# Minibinder design review: a Streptomyces DUF6082 protein

The target is a DUF6082 family protein from Streptomyces, possibly a single domain of it.

Target sequence: MSTIEDADPPRRRHYLFANAMYTNALRAHHVGVVNPEELHGHLRVLCRNAIFRDYWEATRPHRASLKDDSEEGRVGQMMDALIHDLDEADTEEWWVVGEPPAE

The site is mostly helical, mixing nonpolar side chains such as F17, M21 and V45 with polar and charged ones such as R13, N24, E38 and H42. Loops contribute V33, V34 and N49.

Starting 65-residue minibinder: SSEFLELMIEFEIIFFEFPEGSGSPKYKKRVKSIMKRFKKLAPKTGDNPAFSNFRKFILKFLDEV

Structure prediction before any mutation:
Amino acid sequence: MSTIEDADPPRRRHYLFANAMYTNALRAHHVGVVNPEELHGHLRVLCRNAIFRDYWEATRPHRASLKDDSEEGRVGQMMDALIHDLDEADTEEWWVVGEPPAE
Amino acid sequence: SSEFLELMIEFEIIFFEFPEGSGSPKYKKRVKSIMKRFKKLAPKTGDNPAFSNFRKFILKFLDEV
């Protein structure tokens, strides 16, 4: 990945390890070692980490050419959805002050 | 089957706790323990690319600390 190579050395180390974790999970799912539910749970753990989220955004241009219906494309969409859900959870904490939930 | 996932999660926890550029003996010892457990698992799976790739990343981590 050219984006990883462009990063300064400390940031490059973080991205190399983050990339290793993601690609290993993807390969484990591809060959059937982890099922979709296990993959989702695993990716959710990764997405809670700021270093991994930074890696994910830094590598987005390299995923732009993936087909939506490919396995790698679908997992990438799962990652985006997980990050979006985490962002919504943080936003919900602000509703206590101004606007109560519909319930 | 879930043994591989458990080893991946354990290694990832260490990675996220790992100080940048640190040679901490505690983390190195923990990763070596993960490698021992992984080696017992890997022969059962043969030529699985996920296991081969994971082994390479563990070794790279150990070389850096």

All structures and binding effects described here come from computation, not from experiment. Replacements are made in the binder, and each variant is compared with the parent sequence, the best design up to that point.

## 1. L5R/F54M

L5R/F54M is predicted to diminish binding. It puts a charge on helix 1 and removes an aromatic ring from helix 3. Neither the starting design nor the variant can be placed reliably on the target, so contacts offer no explanation.

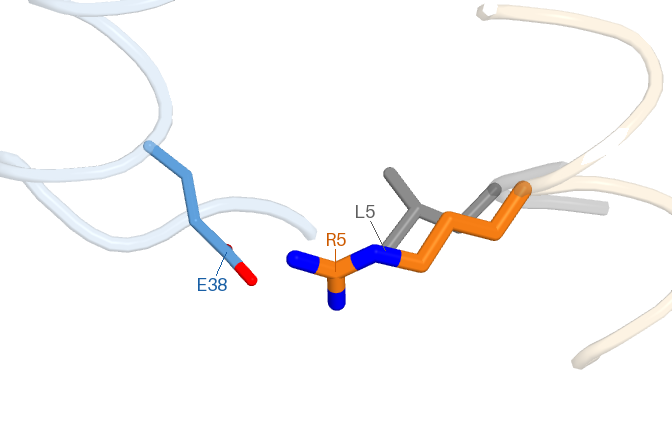
L5R near target E38, with the old binder laid onto the new pose; the old side chain is gray, the new one orange and the target's residues blue. These views use one predicted model apiece and draw its polar contacts as dashes; the discussion ignores those that don't recur across predictions.

## 2. L5R/E64M

Pairing L5R with E64M is expected to hurt. Both make the binder more positive, but its placement stays uncertain. L5R is a shared suspect with variant 1, though it is not tested alone.

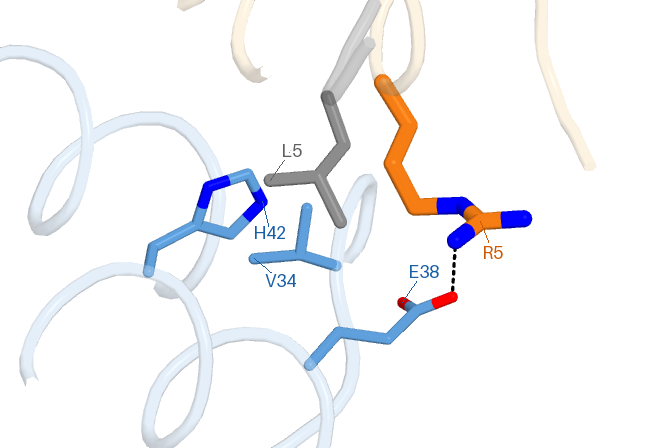
L5R beside target V34, E38 and H42.

## 3. M8T/E12D/F16L/N53D

M8T/E12D/F16L/N53D is expected to reduce affinity. Three helix 1 side chains shrink and helix 3 gains an acid. No dependable complex emerges to show which matters, and the starting design remains the parent sequence.

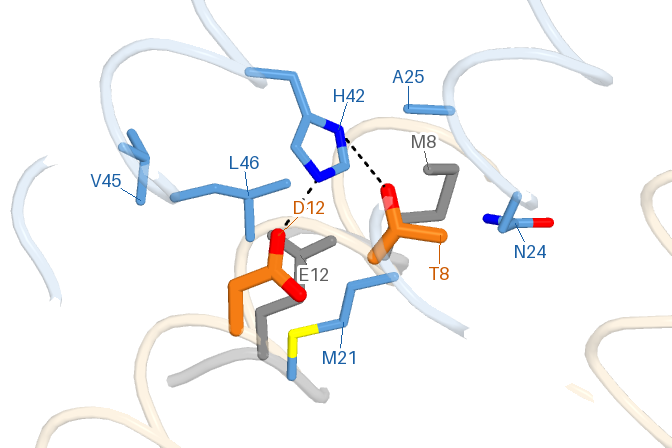
E12D and M8T among target M21, N24, H42 and L46.

## 4. F4I/P49L

F4I/P49L is predicted to diminish binding. Aliphatic side chains replace a ring in helix 1 and a proline in helix 3. With the binding mode still unresolved, the cause is unknown.

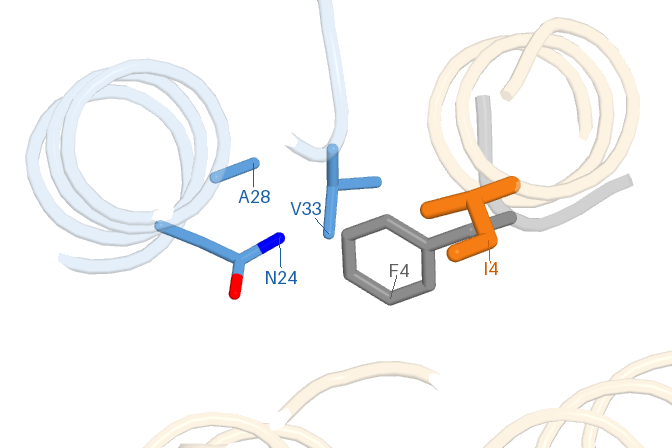
F4I with target N24, A28 and V33.

## 5. M8T/F16L/P19L

M8T/F16L/P19L is predicted to boost binding greatly and becomes the parent sequence. A well-defined interface now appears. On binder helix 1, L16 rests against target M21 and N49, while L19 lies on target H14 and F17 and makes a backbone hydrogen bond to H14. Binder T8 only grazes target H42.

Variant 3 also has M8T/F16L, so the difference lies in adding P19L, omitting E12D/N53D, or both. Replacing proline plausibly steadies the helix while supplying more nonpolar surface.

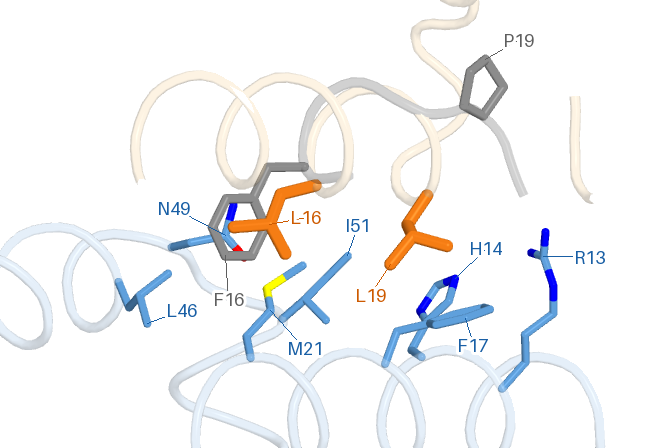
F16L and P19L facing target H14, F17, M21 and N49.

## 6. E12K/A50L/F57D/K60Y

E12K/A50L/F57D/K60Y is expected to hurt badly, and the defined interface disappears. In the parent sequence, E12 hydrogen-bonds to target H42 and touches target M21 and L46. On binder helix 3, A50 meets target A28 and V33, F57 covers target A20 and M21, and K60 lies against target F17. Reversing the charge at 12 and putting an acid on a nonpolar patch at 57 are both plausible causes.

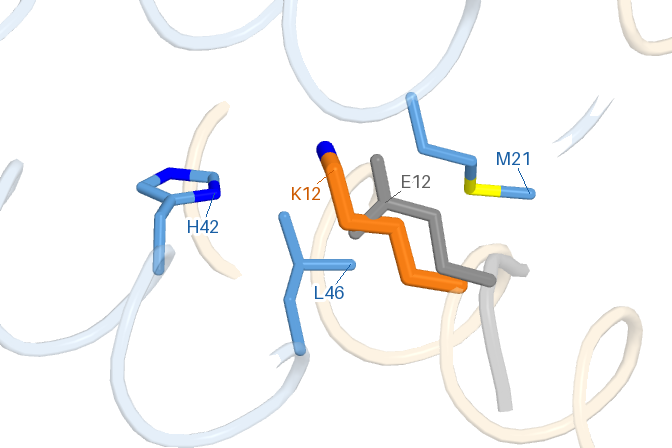
E12K beside target M21, H42 and L46.

## 7. T8E/L16S

T8E/L16S is expected to reduce affinity sharply, leaving no reliable placement. Binder T8 has little contact to lose, whereas serine probably cannot fill the space L16 occupies against target M21 and N49. The added charge at 8 may also contribute.

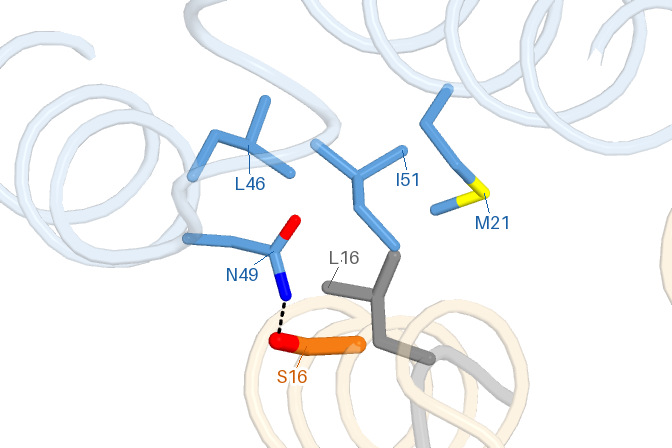
L16S with target M21, L46, N49 and I51.

## 8. I9L/L16V

I9L/L16V is predicted to diminish binding greatly. Binder I9 sits against target H42 and V45, and L16 against target M21 and N49, but the variant has no clear binding mode. Both replacements stay hydrophobic, suggesting that shape matters at one or both positions. Valine is also shorter than leucine and less suited to a helix.

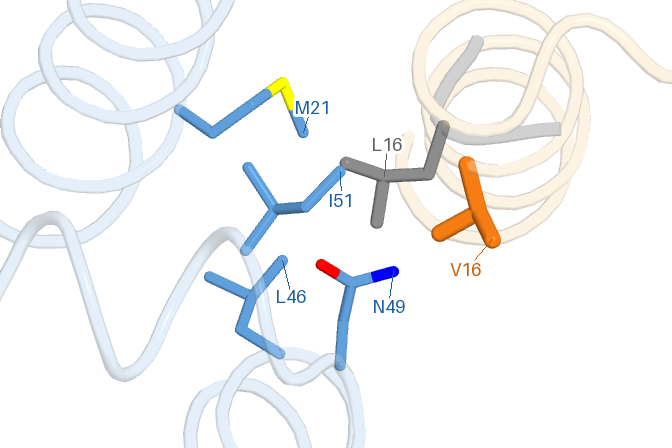
L16V near target M21, L46, N49 and I51.

## 9. E12W/F18W

E12W/F18W is expected to hurt severely, and the complex becomes uncertain. Binder F18 only brushes target R13, but E12 fits among target M21, H42 and L46. Tryptophan there may crowd these neighbors, and it removes the carboxylate that partners H42.

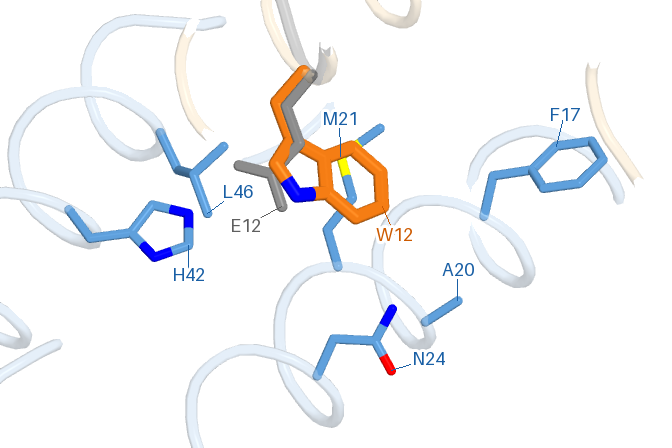
E12W laid onto the earlier design's pose, among target M21, H42 and L46.

## 10. T8H/F15Y/F18Y/A50V

T8H/F15Y/F18Y/A50V is expected to reduce affinity, although the interface stays defined. Binder H8 reaches target M21 and H42, and V50 meets target R27 and A28. Binder H8, N53 and the V50 backbone all hydrogen-bond to target N24.

Against those gains, binder Y15 keeps target F17 but loses M21, and Y18 has no lasting contact. Binder E12 no longer packs against target H42, K60 leaves target F17, and L19 loses its hydrogen bond to target H14. The new contacts apparently do not repay the losses.

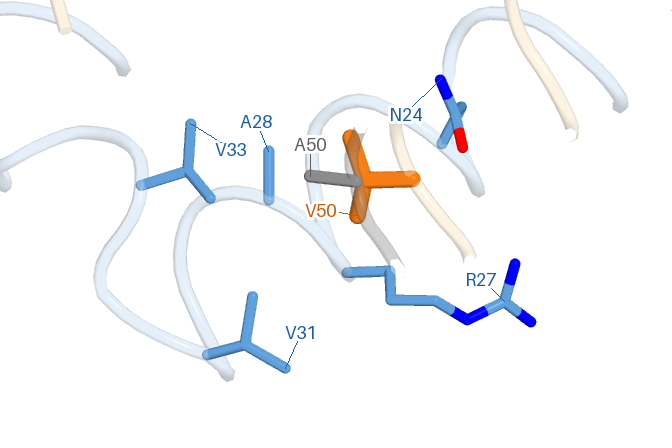
A50V with target N24, R27, A28 and V33.

## 11. F4Y/L19M/A50K/E64V

F4Y/L19M/A50K/E64V is predicted to diminish binding steeply, with no trustworthy complex. Binder F4 and A50 both touch target V33, a nonpolar neighbor that may suit a hydroxyl or charge poorly. L19M alters the side chain on target H14 and F17, and E64V removes a salt bridge to target R13. Any of these could contribute.

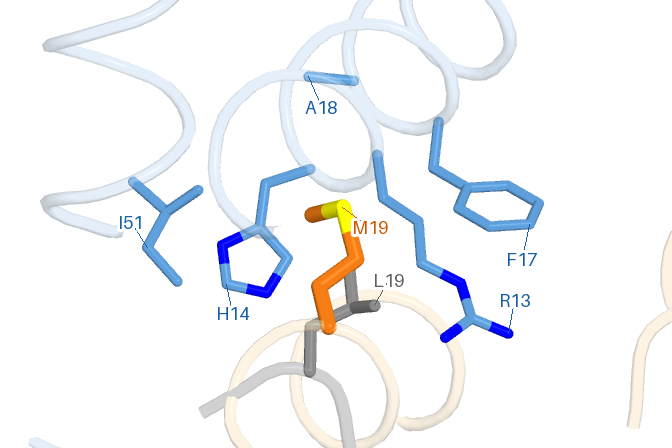
L19M beside target R13, H14 and F17.

## 12. E12D/A50V

E12D/A50V is expected to enhance affinity and is carried forward. The shorter binder D12 keeps the hydrogen bond to target H42 and the contacts with target M21 and L46. Binder V50 adds target V31 to A28 and V33, while T8 settles against target H42.

Retaining the acid and modestly enlarging a nonpolar contact seems to suit the site. Each replacement also occurs in an unfavorable variant (3 and 10), so context probably matters and neither earns sole credit.

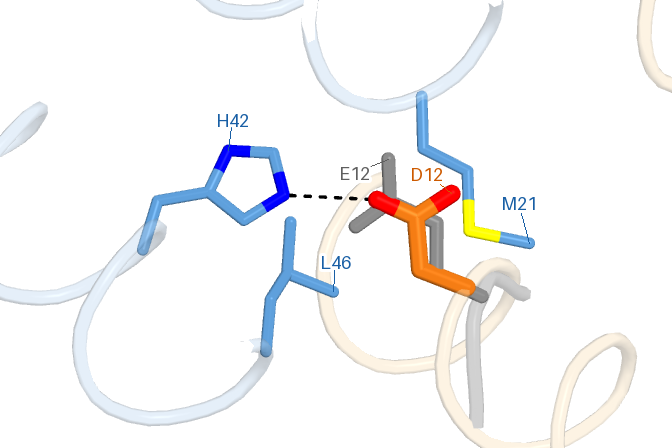
E12D among target M21, H42 and L46.

## 13. G23Y/I58F/V65S

G23Y/I58F/V65S is expected to hurt greatly. None of these positions holds a steady target contact before or after. Yet binder V50 loses target A28 and V33, and F57 moves from target M21 to F17. The effect looks indirect, perhaps because the bulkier F58 shifts helix 3.

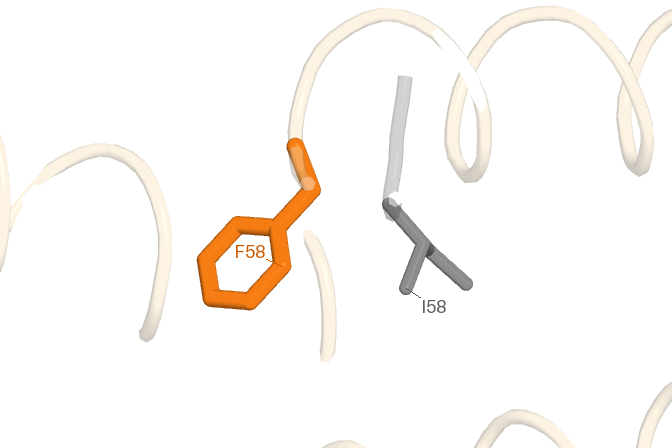
I58F with the old binder laid onto the new pose, and no target residue close enough to draw.

## 14. L16Q/N48F/E64A

L16Q/N48F/E64A is expected to reduce affinity sharply, and the binder loses its clear placement. Glutamine brings a polar group to the leucine contact with target M21, while alanine cannot reproduce the salt bridge from binder E64 to target R13. These seem likelier causes than the change at binder N48, which only skims target V31 and V33.

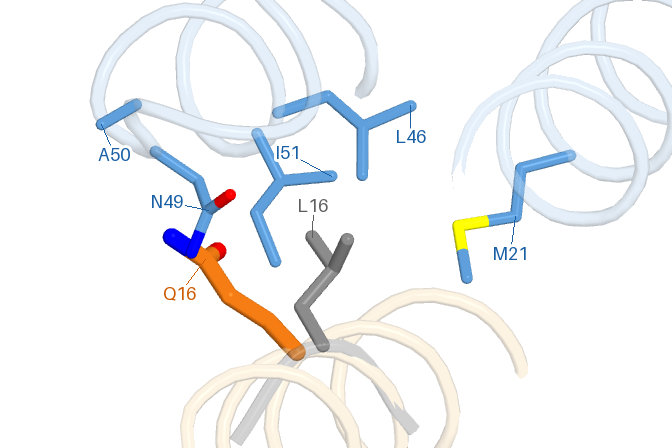
L16Q laid onto the earlier design's pose, near target M21, N49 and I51.

## 15. S1G/I9K/F51D/F57D

S1G/I9K/F51D/F57D is predicted to diminish binding drastically, leaving the complex unresolved. Charges replace binder I9 against target H42 and V45, F51 against target V33, and F57 against target A20 and M21. Burying them would probably be costly. Binder S1, which hydrogen-bonds to target E38 and the V33 backbone, also loses its hydroxyl.

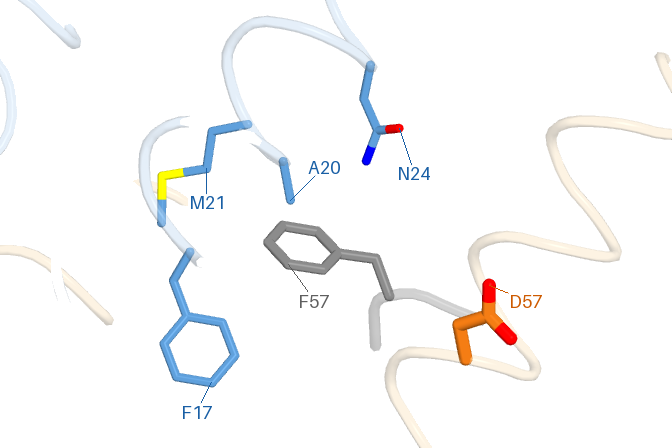
F57D laid onto the earlier design's pose, beside target F17, A20, M21 and N24.

## 16. L5V/F15K/L16E/E64N

L5V/F15K/L16E/E64N is expected to hurt badly, and no reliable interface remains. Binder F15 and L16 together cover target F17 and M21, a nonpolar surface unlikely to welcome charges. Valine also shortens the side chain lying on target E38 and H42, and asparagine gives up the charge pairing with target R13.

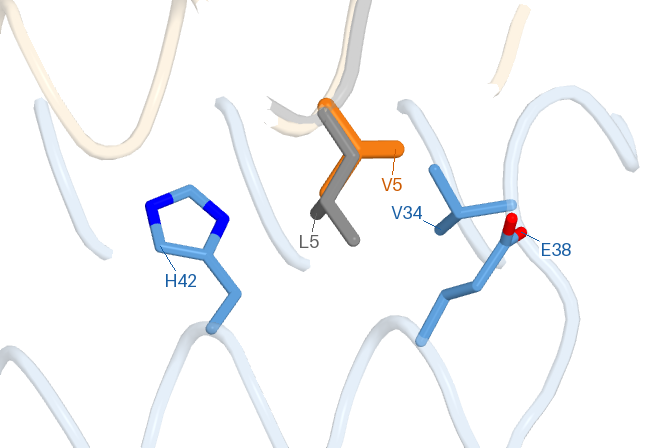
L5V laid onto the earlier design's pose, with target V34, E38 and H42.

## 17. L16Q/L19Y/E20D/E64L

L16Q/L19Y/E20D/E64L is expected to reduce affinity greatly, with placement again uncertain. Like variant 14, it removes both binder L16 and the acid facing target R13. In addition, tyrosine may crowd target H14 and F17, and aspartate may fall short of the hydrogen bond binder E20 makes to target N49.

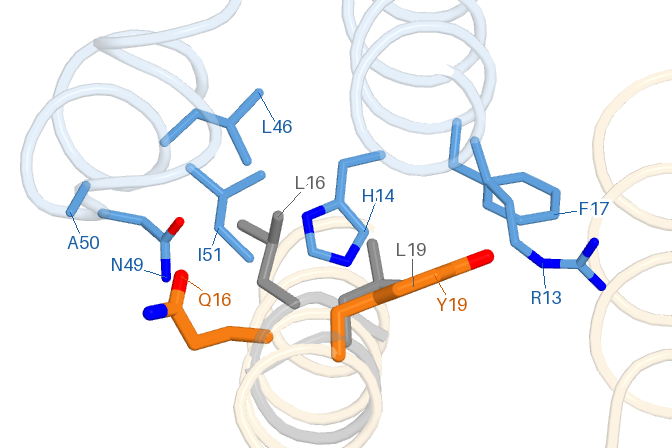
L19Y and L16Q laid onto the earlier design's pose, near target H14, F17, N49 and I51.

## 18. I9T/G23Y/P43K/F54Y

I9T/G23Y/P43K/F54Y is expected to help, and all four replacements are kept. Binder T9 retains contact with target V45 and adds a hydrogen bond to target H42. Binder Y54 reaches target N24, where F54 has no steady contact. Elsewhere, binder F4 gains target A28 and V34, while T8 releases target H42 and F51 releases target V33.

Binder Y23 and K43 make no lasting target contact, so T9 and Y54 offer the most direct explanation, although removing proline could stabilize helix 2.

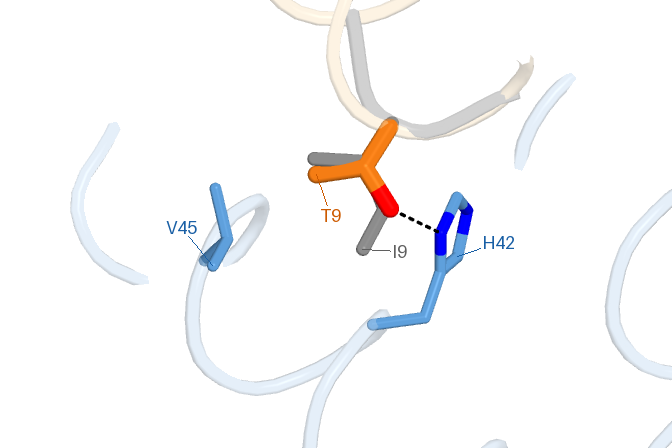
I9T beside target H42 and V45.

## The resulting design

Variant 18 is the best overall, with a confidently modelled interface and far better predicted binding than the start. It carries M8T/I9T/E12D/F16L/P19L/G23Y/P43K/A50V/F54Y.

Final sequence: SSEFLELTTEFDIIFLEFLEGSYSPKYKKRVKSIMKRFKKLAKKTGDNPVFSNYRKFILKFLDEV

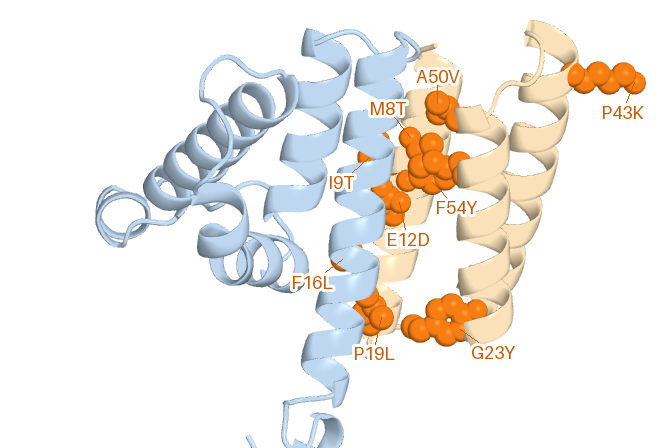
The whole final complex, with the target pale blue, the binder pale orange and side chains that differ from the start as orange spheres.

## What this target wants

The predictions favor nonpolar cover over target F17 and M21, supplied by binder F15, L16 and L19 on helix 1 and F57 on helix 3. Every variant that replaces L16 fares far worse, though always alongside other replacements. Binder F4 and a compact V50 cover the region around target A28, while L5 lies on target E38 and H42, and I13 on target V45.

Around these, the models favor matched polar partners: an acid at binder 12 and threonine at 9 for target H42, S1 for target E38, E20 for target N49, N53 and Y54 for target N24, and E64 for target R13.

Since no replacement is tested alone, these preferences are inferences. The predictions argue against charges at binder 9, 15, 16 and 57, a bulky or positive residue at 12, a shorter or polar one at 16, and loss of the acid at 64. They also counsel care with replacements outside the interface, which can disturb the contacts of helix 3.